# Mutating a helical minibinder against ribosomal protein uL6

A tyrosine on a loop was the most distinctive residue of this site, which also took in a neighboring strand and a helix bearing an aspartate. The target was large ribosomal subunit protein uL6 from Thermobifida fusca, and the binder was a 71-residue helical minibinder. All structures and outcomes here were computed predictions, and none was confirmed by experiment.

Target sequence: MSRIGRQPISVPKGVEVTIDGKDVKVKGPKGELKHTVPPSITVTLEDGQVKVSRADDRPQTRSLHGLTRSLIANLIEGTSKGYTKTLEISGVGYRVQAKGRNLEFSLGYSHPIVVEPPEGITFRVEKPTLLHVEGIDKQKVGQVAADIRSLRKPDPYKAKGIRYQGERIRRKAGKAGK

Starting binder: QNPELDRAEREAIQVVQRAMRRRSRGESIDEDRRELRALLRRMRRLRAASDDPGDIQHYAELIQMVEYVLQ

Co-folded model of the target and the binder:
């Protein structure tokens, strides 16, 4: 990171950013999101770029500055490209299938588990062992994906459970998480 | 077949699913947490009293799922 919080955020074609005081609204092809900026942080739009500035160099203000820049970047990306978290299922007999808008999981319990998509989230099943959680709100996509993963967390010593795509199950020194 | 384990599993899945739905809607899950804490105590007791390694492992897996929701 060469310059924290000073590098502008590019606004892609098809995304409209509206700034009214501390209220930032981002509208793109996939939807609309809003964020209210803390008092110590200023957001401006110039030449199709968003700049995030801080009022002072206090540690709390620097933390809010970095967080605000990241959140606004996430709003822009979410409303333009959207966010996807991909989950993989491993284990004999473990699988997922679409059930209308819902997911139905077979995870070794005596009954299947049905998960309903919350507002703004879409599920897509590519294979019985591969599913996608899609939406424009990065935090919501991440939370829903984490909730699904928790239904059967991967065991570092066993090759079964629900994991994020590309998640490495590292060898643990000592005992598995207790 | 262990009827107590089957009942605990159905209850855990039902409450976890309800809590996840409520939480994603921004609703309070305090009631769900209270139910899960009671279920957690019961499952821990049943696990400790069990002689069946399969049941012990199954309770441990349910306990892990419930503990995630409670954190």
């Amino acid at each position: 990171m060469s310059r924290i919080g000073r590098q502008p955020i590019s606004v892609p074609k098809g995304v409209e950013v509206t700034i009214d005081g501390k209220d930032v609204k981002v509208k793109g092809p996939k939807g609309e999101l809003k964020h209210t900026v803390p008092p110590s942080i200023t957001v401006t739009l110039e030449d199709g770029q968003v700049k995030v500035s801080r009022a002072d160099d206090r540690p709390q203000t620097r933390s809010l500055h970095g967080l605000t820049r990241s959140l606004i970047a996430n709003l822009i990306e979410g409303t333009s490209k959207g966010y996807t978290k991909t989950l993989e299922i491993s284990g004999v007999g473990y699988r997922v299938q679409a059930k209308g808008r819902n997911l139905e999981f077979s995870l070794g319990y005596s009954h299947p588990i049905v998960v309903e998509p919350p507002e703004g989230i879409t599920f897509r099943v590519e294979k019985p062992t591969l599913l996608h959680v899609e939406g424009i709100d990065k935090q919501k996509v991440g939370q829903v994906a984490a909730d699904i993963r928790s239904l059967r967390k991967p065991d570092p010593y066993k090759a079964k459970g629900i994991r994020y795509q590309g998640e490495r199950i590292r060898r643990k020194a000592g005992k598995a998480g207790k | 077949q262990n009827p107590e384990l089957d009942r605990a599993e159905r209850e855990a899945i039902q409450v976890v699913q309800r809590a996840m739905r409520r939480r994603s809607r921004g609703e309070s899950i305090d009631e769900d947490r209270r139910e899960l804490r009671a279920l957690l105590r019961r499952m821990r007791r049943l696990r400790a009293a069990s002689d069946d390694p399969g049941d012990i492992q199954h309770y441990a897996e349910l306990i892990q799922m419930v503990e995630y929701v409670l954190q």

In the starting model, binder helix 1 ran from the target's Y109 loop along the strand containing I113 and on to D147. Binder helix 3 lay against target Y109, D147 and the stretch from S150 to R152. Each step was made on the best design so far, called the baseline, and compared with it.

## Step 1: I13N

The I13N variant was assessed against the starting design, and its predicted binding was far worse. On helix 1, I13 had rested against target Y109 and I113. With asparagine there, the binder could not be placed reliably. The likely reason was that a polar amide made a poor substitute for a branched hydrocarbon between an aromatic ring and another isoleucine.

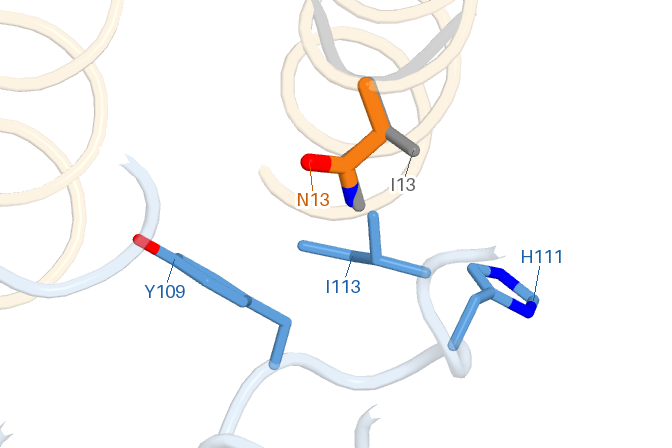
I13N laid onto the earlier pose, with the old side chain in gray, the new one in orange and target Y109, H111 and I113 in blue. Throughout, dashed lines are the polar contacts of just the one model drawn; a bond that most other predictions lack is treated as absent in the text.

## Step 2: E61W

In predicted binding, E61W underperformed the baseline by a wide margin. E61, on helix 3, had formed a salt bridge with target R152, and the variant had no dependable binding pose. Tryptophan can stack against arginine, but that apparently could not make up for losing the charge, adding so much bulk, or both.

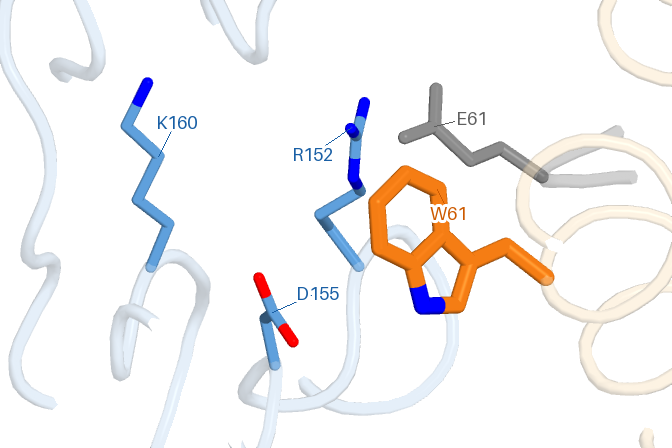
E61W shown with target R152, D155 and K160.

## Step 3: E9L and I13T

Introducing E9L and I13T together sharply lowered predicted binding. On helix 1, E9 had lain against target Y109 and S110, hydrogen bonding to both the backbone and the side chain of the serine. Leucine's side chain could make neither bond, and threonine offered target Y109 and I113 less nonpolar surface than I13 had. No trustworthy pose emerged, and either mutation could have been responsible.

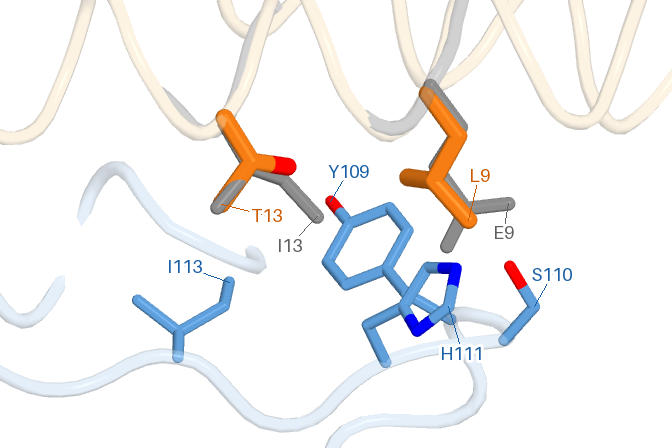
E9L and I13T overlaid on the earlier pose, with target Y109, S110, H111 and I113.

## Step 4: S24V and Y68M

All told, the variant with S24V and Y68M was expected to bind more weakly. On helix 1, valine kept the serine's contact with target P118 and also reached V144. On helix 3, Y68 had touched target D147 and S150 and hydrogen bonded to D147, whereas methionine lay against S150 and K153 without that bond. Binder M65 also picked up target Y109. The new packing did not add up to a better design, though the cost could not be assigned to either mutation.

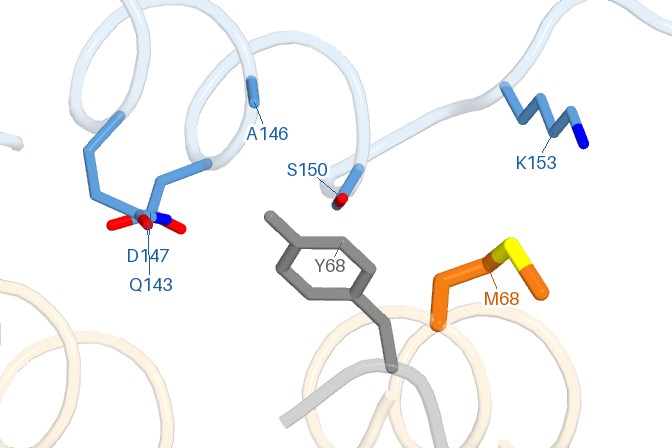
Y68M shown with target Q143, A146, D147, S150 and K153.

## Step 5: R21Y and Y68W

The model suggested that R21Y with Y68W left affinity much lower than before. On helix 1, R21 had formed a salt bridge with target E116, which the tyrosine merely leaned against. Binder W68 looked well accommodated, touching target A146, S150 and K153 and hydrogen bonding to D147 and S150, while binder M20 gained contact with target L151. The lost charge or the bulky indole may have outweighed those gains. The starting design remained the baseline.

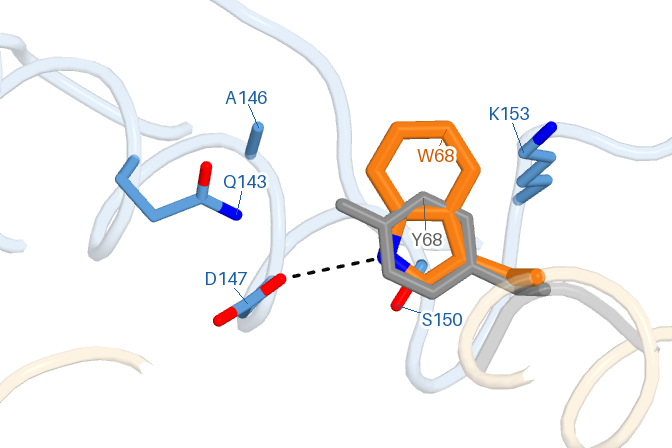
Y68W shown with target Q143, A146, D147, S150 and K153.

## Step 6: M20V

Set against the baseline, M20V was judged better in predicted binding. Both residues at this helix 1 position touched target D147, so the differences lay elsewhere. Binder R23 gained contact with target Q143, and binder M65 with target Y109. Binder Y68 left target D147, giving up its hydrogen bond, and met K153.

Replacing a long, flexible side chain may have let the helices settle differently. The result also suggested that the bond from binder Y68 to target D147 was dispensable. M20V was carried forward.

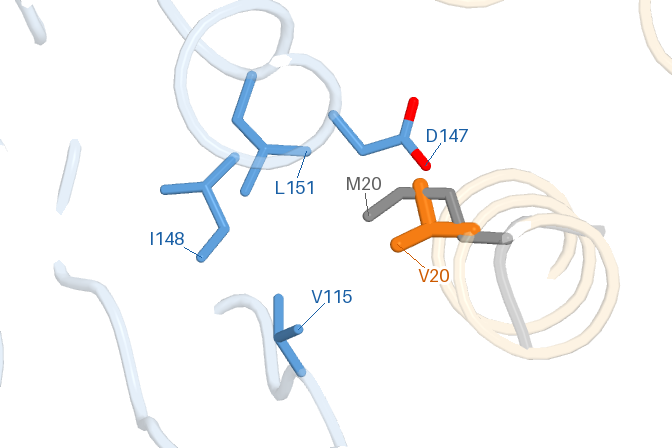
M20V shown with target V115, D147, I148 and L151.

## Step 7: I13R and R23Y

The computed binding of the I13R and R23Y variant fell far short of the new baseline. In that baseline, I13 sat against target H111 and I113, while R23, farther along helix 1, touched target Q143 and formed a salt bridge with D147. The variant could not be positioned with confidence. It put a charge into a packing position and removed one from an ion pair, and either change might have been enough.

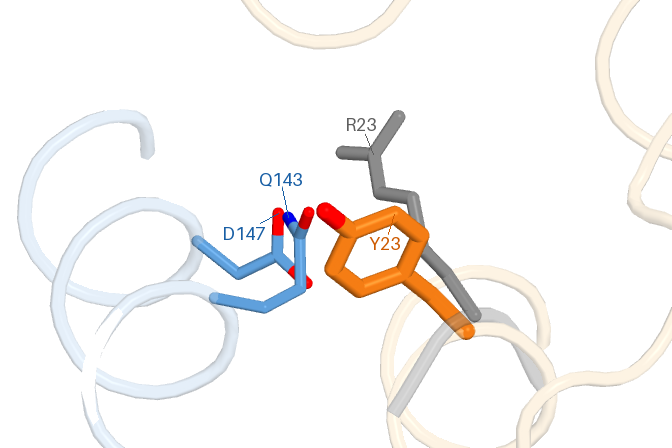
R23Y from the double mutant, laid onto the earlier pose with target Q143 and D147.

## Step 8: Q17E

Introducing Q17E greatly reduced modelled binding. Q17, on helix 1, had touched target I113 and hydrogen bonded to the backbone of V114. Glutamate still showed both interactions and also packed against V114, while binder R23 lost contact with target Q143.

Those modest changes did not explain so large a drop. One possibility was the cost of partly burying a negative charge beside the strand, where glutamine's neutral amide could both donate and accept hydrogen bonds.

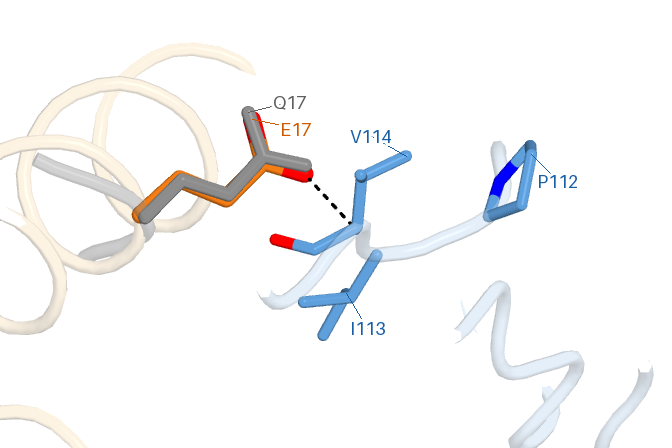
Q17E shown with target P112, I113 and V114.

## Step 9: E9N

Overall, the E9N variant was predicted to bind far more weakly. E9 had packed against target Y109 and S110 and bonded to the serine's backbone and hydroxyl, but asparagine gave no reliable pose. Being polar seemed insufficient here: asparagine is shorter than glutamate and uncharged, so it probably could not engage the loop in the same way.

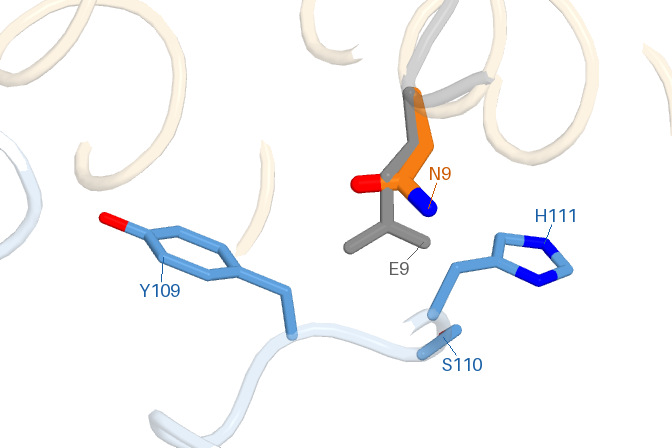
E9N superimposed on the earlier pose, with target Y109, S110 and H111.

## Step 10: S24G and V69I

According to the model, S24G with V69I left affinity higher than before. S24 had rested on target P118, whereas glycine only grazed P118, K140 and V144. On helix 3 the reverse happened: V69 had scarcely reached target S150, and the longer isoleucine packed against it.

The gain could have come from more room near target P118, better filling near S150, or both, since neither mutation was tested alone. Both joined M20V in the baseline.

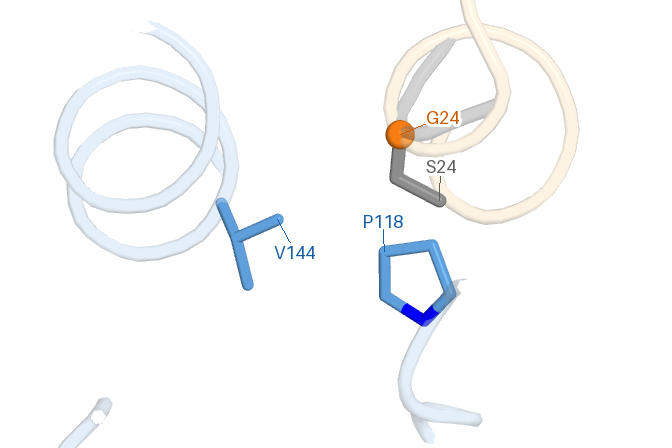
S24G shown with target P118 and V144.

## Step 11: R23Y

When R23Y alone was compared with the baseline, its predicted binding was far worse. Arginine had touched target Q143 and paired with D147, and without it the binder's placement became uncertain. Unlike step 7, this isolated the mutation. A rigid, neutral ring presumably could not replace a long, positively charged side chain next to the aspartate.

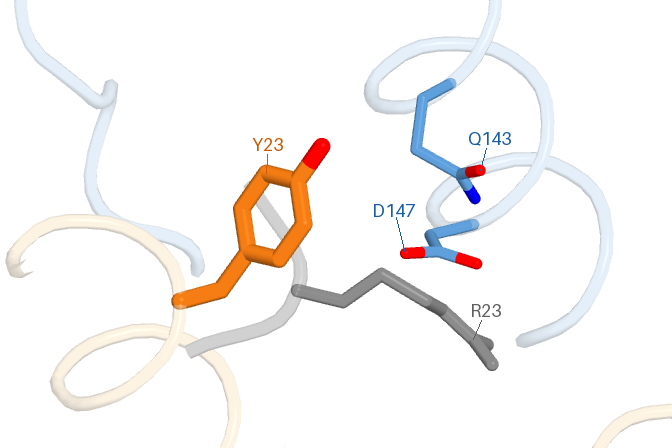
R23Y laid onto the earlier pose, with target Q143 and D147.

## Step 12: E9Y

The E9Y variant trailed far behind the baseline in computed binding. Tyrosine preserved the packing against target Y109 and S110 but lost the hydrogen bonds to the serine's backbone and side chain. Together with the leucine and asparagine variants, this suggested that the loop favored a carboxylate at glutamate's reach, and that covering the surface was not enough.

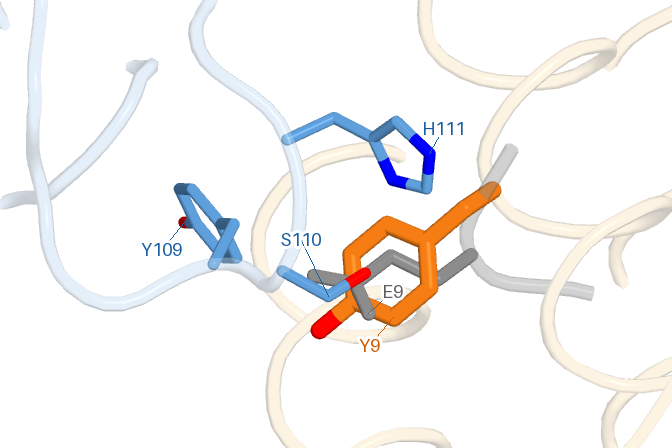
E9Y shown with target Y109, S110 and H111.

## Step 13: V20Y

Introducing V20Y left predicted binding about the same. Tyrosine kept the contact with target D147 and added a hydrogen bond to S150. Binder R21 and Q64 gained packing against target E116 and K153, respectively. Binder Y68 traded its contact with target K153 for a hydrogen bond to Q143, which binder R23 no longer touched.

The gains and losses may have cancelled. Since a large ring was tolerated, small size alone could not explain valine's advantage over methionine. The baseline kept V20.

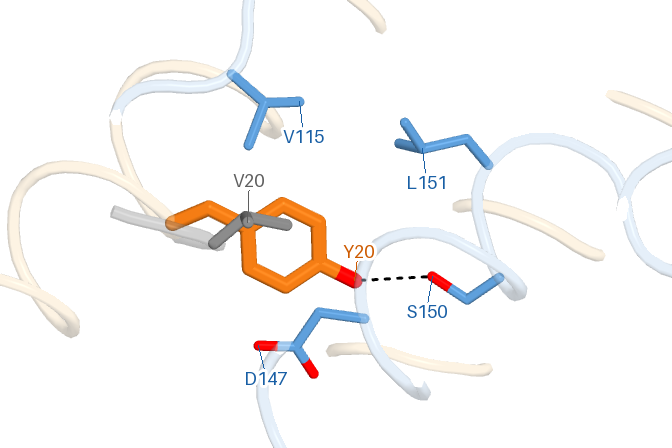
V20Y shown with target V115, D147, S150 and L151.

## Step 14: R21E and R23D

Taken together, R21E and R23D were expected to weaken binding. R21 only brushed target E116 in this baseline, and E21 found no steady partner. R23 had engaged target Q143 and D147, but D23 instead hydrogen bonded to target Q60, with the binder in a different pose.

Placing acids opposite target E116 and D147 plausibly disfavored the original arrangement. Because the pose changed, the milder drop than with R23Y was no evidence that aspartate suited the original site.

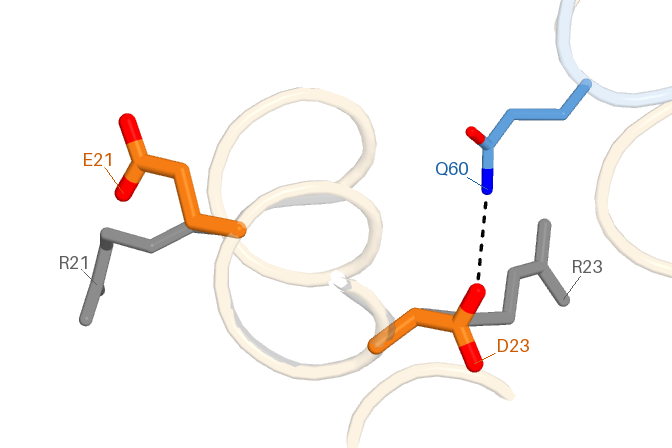
R23D and R21E with target Q60, the old binder laid onto the new pose.

## Step 15: Y68N

The model suggested that Y68N left affinity higher than the baseline's. Y68 had lain against target S150 and K153. Asparagine kept both contacts and added a hydrogen bond to the backbone of S150. Its short amide probably suited that backbone better than the larger tyrosine, methionine or tryptophan, although the last two were only tried alongside other mutations. Y68N was kept.

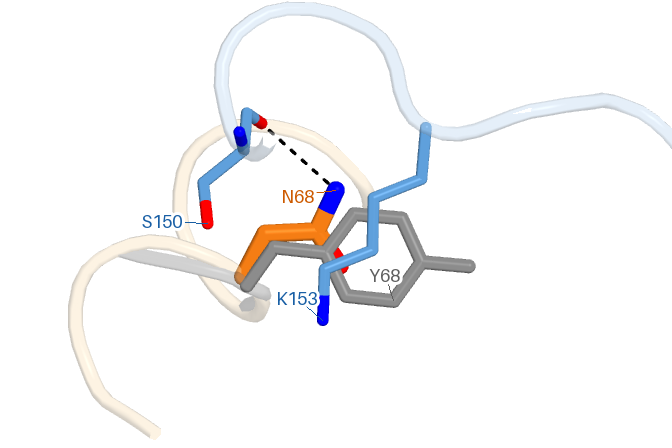
Y68N shown with target S150 and K153.

## The resulting design: M20V, S24G, Y68N and V69I

The best design overall combined these four mutations. Its predicted binding was far better than the starting design's, and its interface was modelled with confidence.

Final binder: QNPELDRAEREAIQVVQRAVRRRGRGESIDEDRRELRALLRRMRRLRAASDDPGDIQHYAELIQMVENILQ

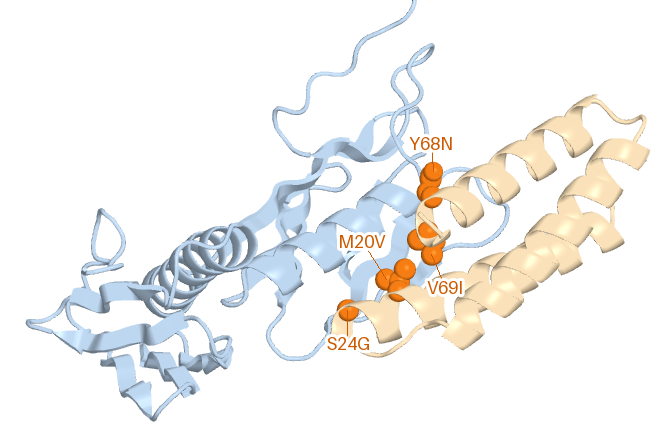
The whole final complex, with the target in pale blue, the binder in pale orange and the side chains that differ from the start as orange spheres.

## What this target wanted from a binder

On helix 1, the predictions favored glutamate at position 9 to hydrogen bond with target S110, and a hydrophobic isoleucine at 13 against target H111 and I113. They also favored neutral glutamine at 17 beside the backbone of target V114, and arginine at 23 to pair with target D147. On helix 3, they favored glutamate at 61 opposite target R152 and a short amide at 68 for the backbone of target S150. Binder L62 and M65 supplied nonpolar packing around target Y109 and L151, though neither was varied.

Binder position 20 was more forgiving, with valine preferred to methionine and tyrosine about equal to valine. Glycine at 24 and isoleucine at 69 were favored as a pair.

The predictions argued against removing the charges at binder positions 9, 23 and 61, making 13 polar, or putting an acid at 17. Aromatic replacements for those charged residues fared especially poorly, and extra contact alone was an unreliable sign of a better design.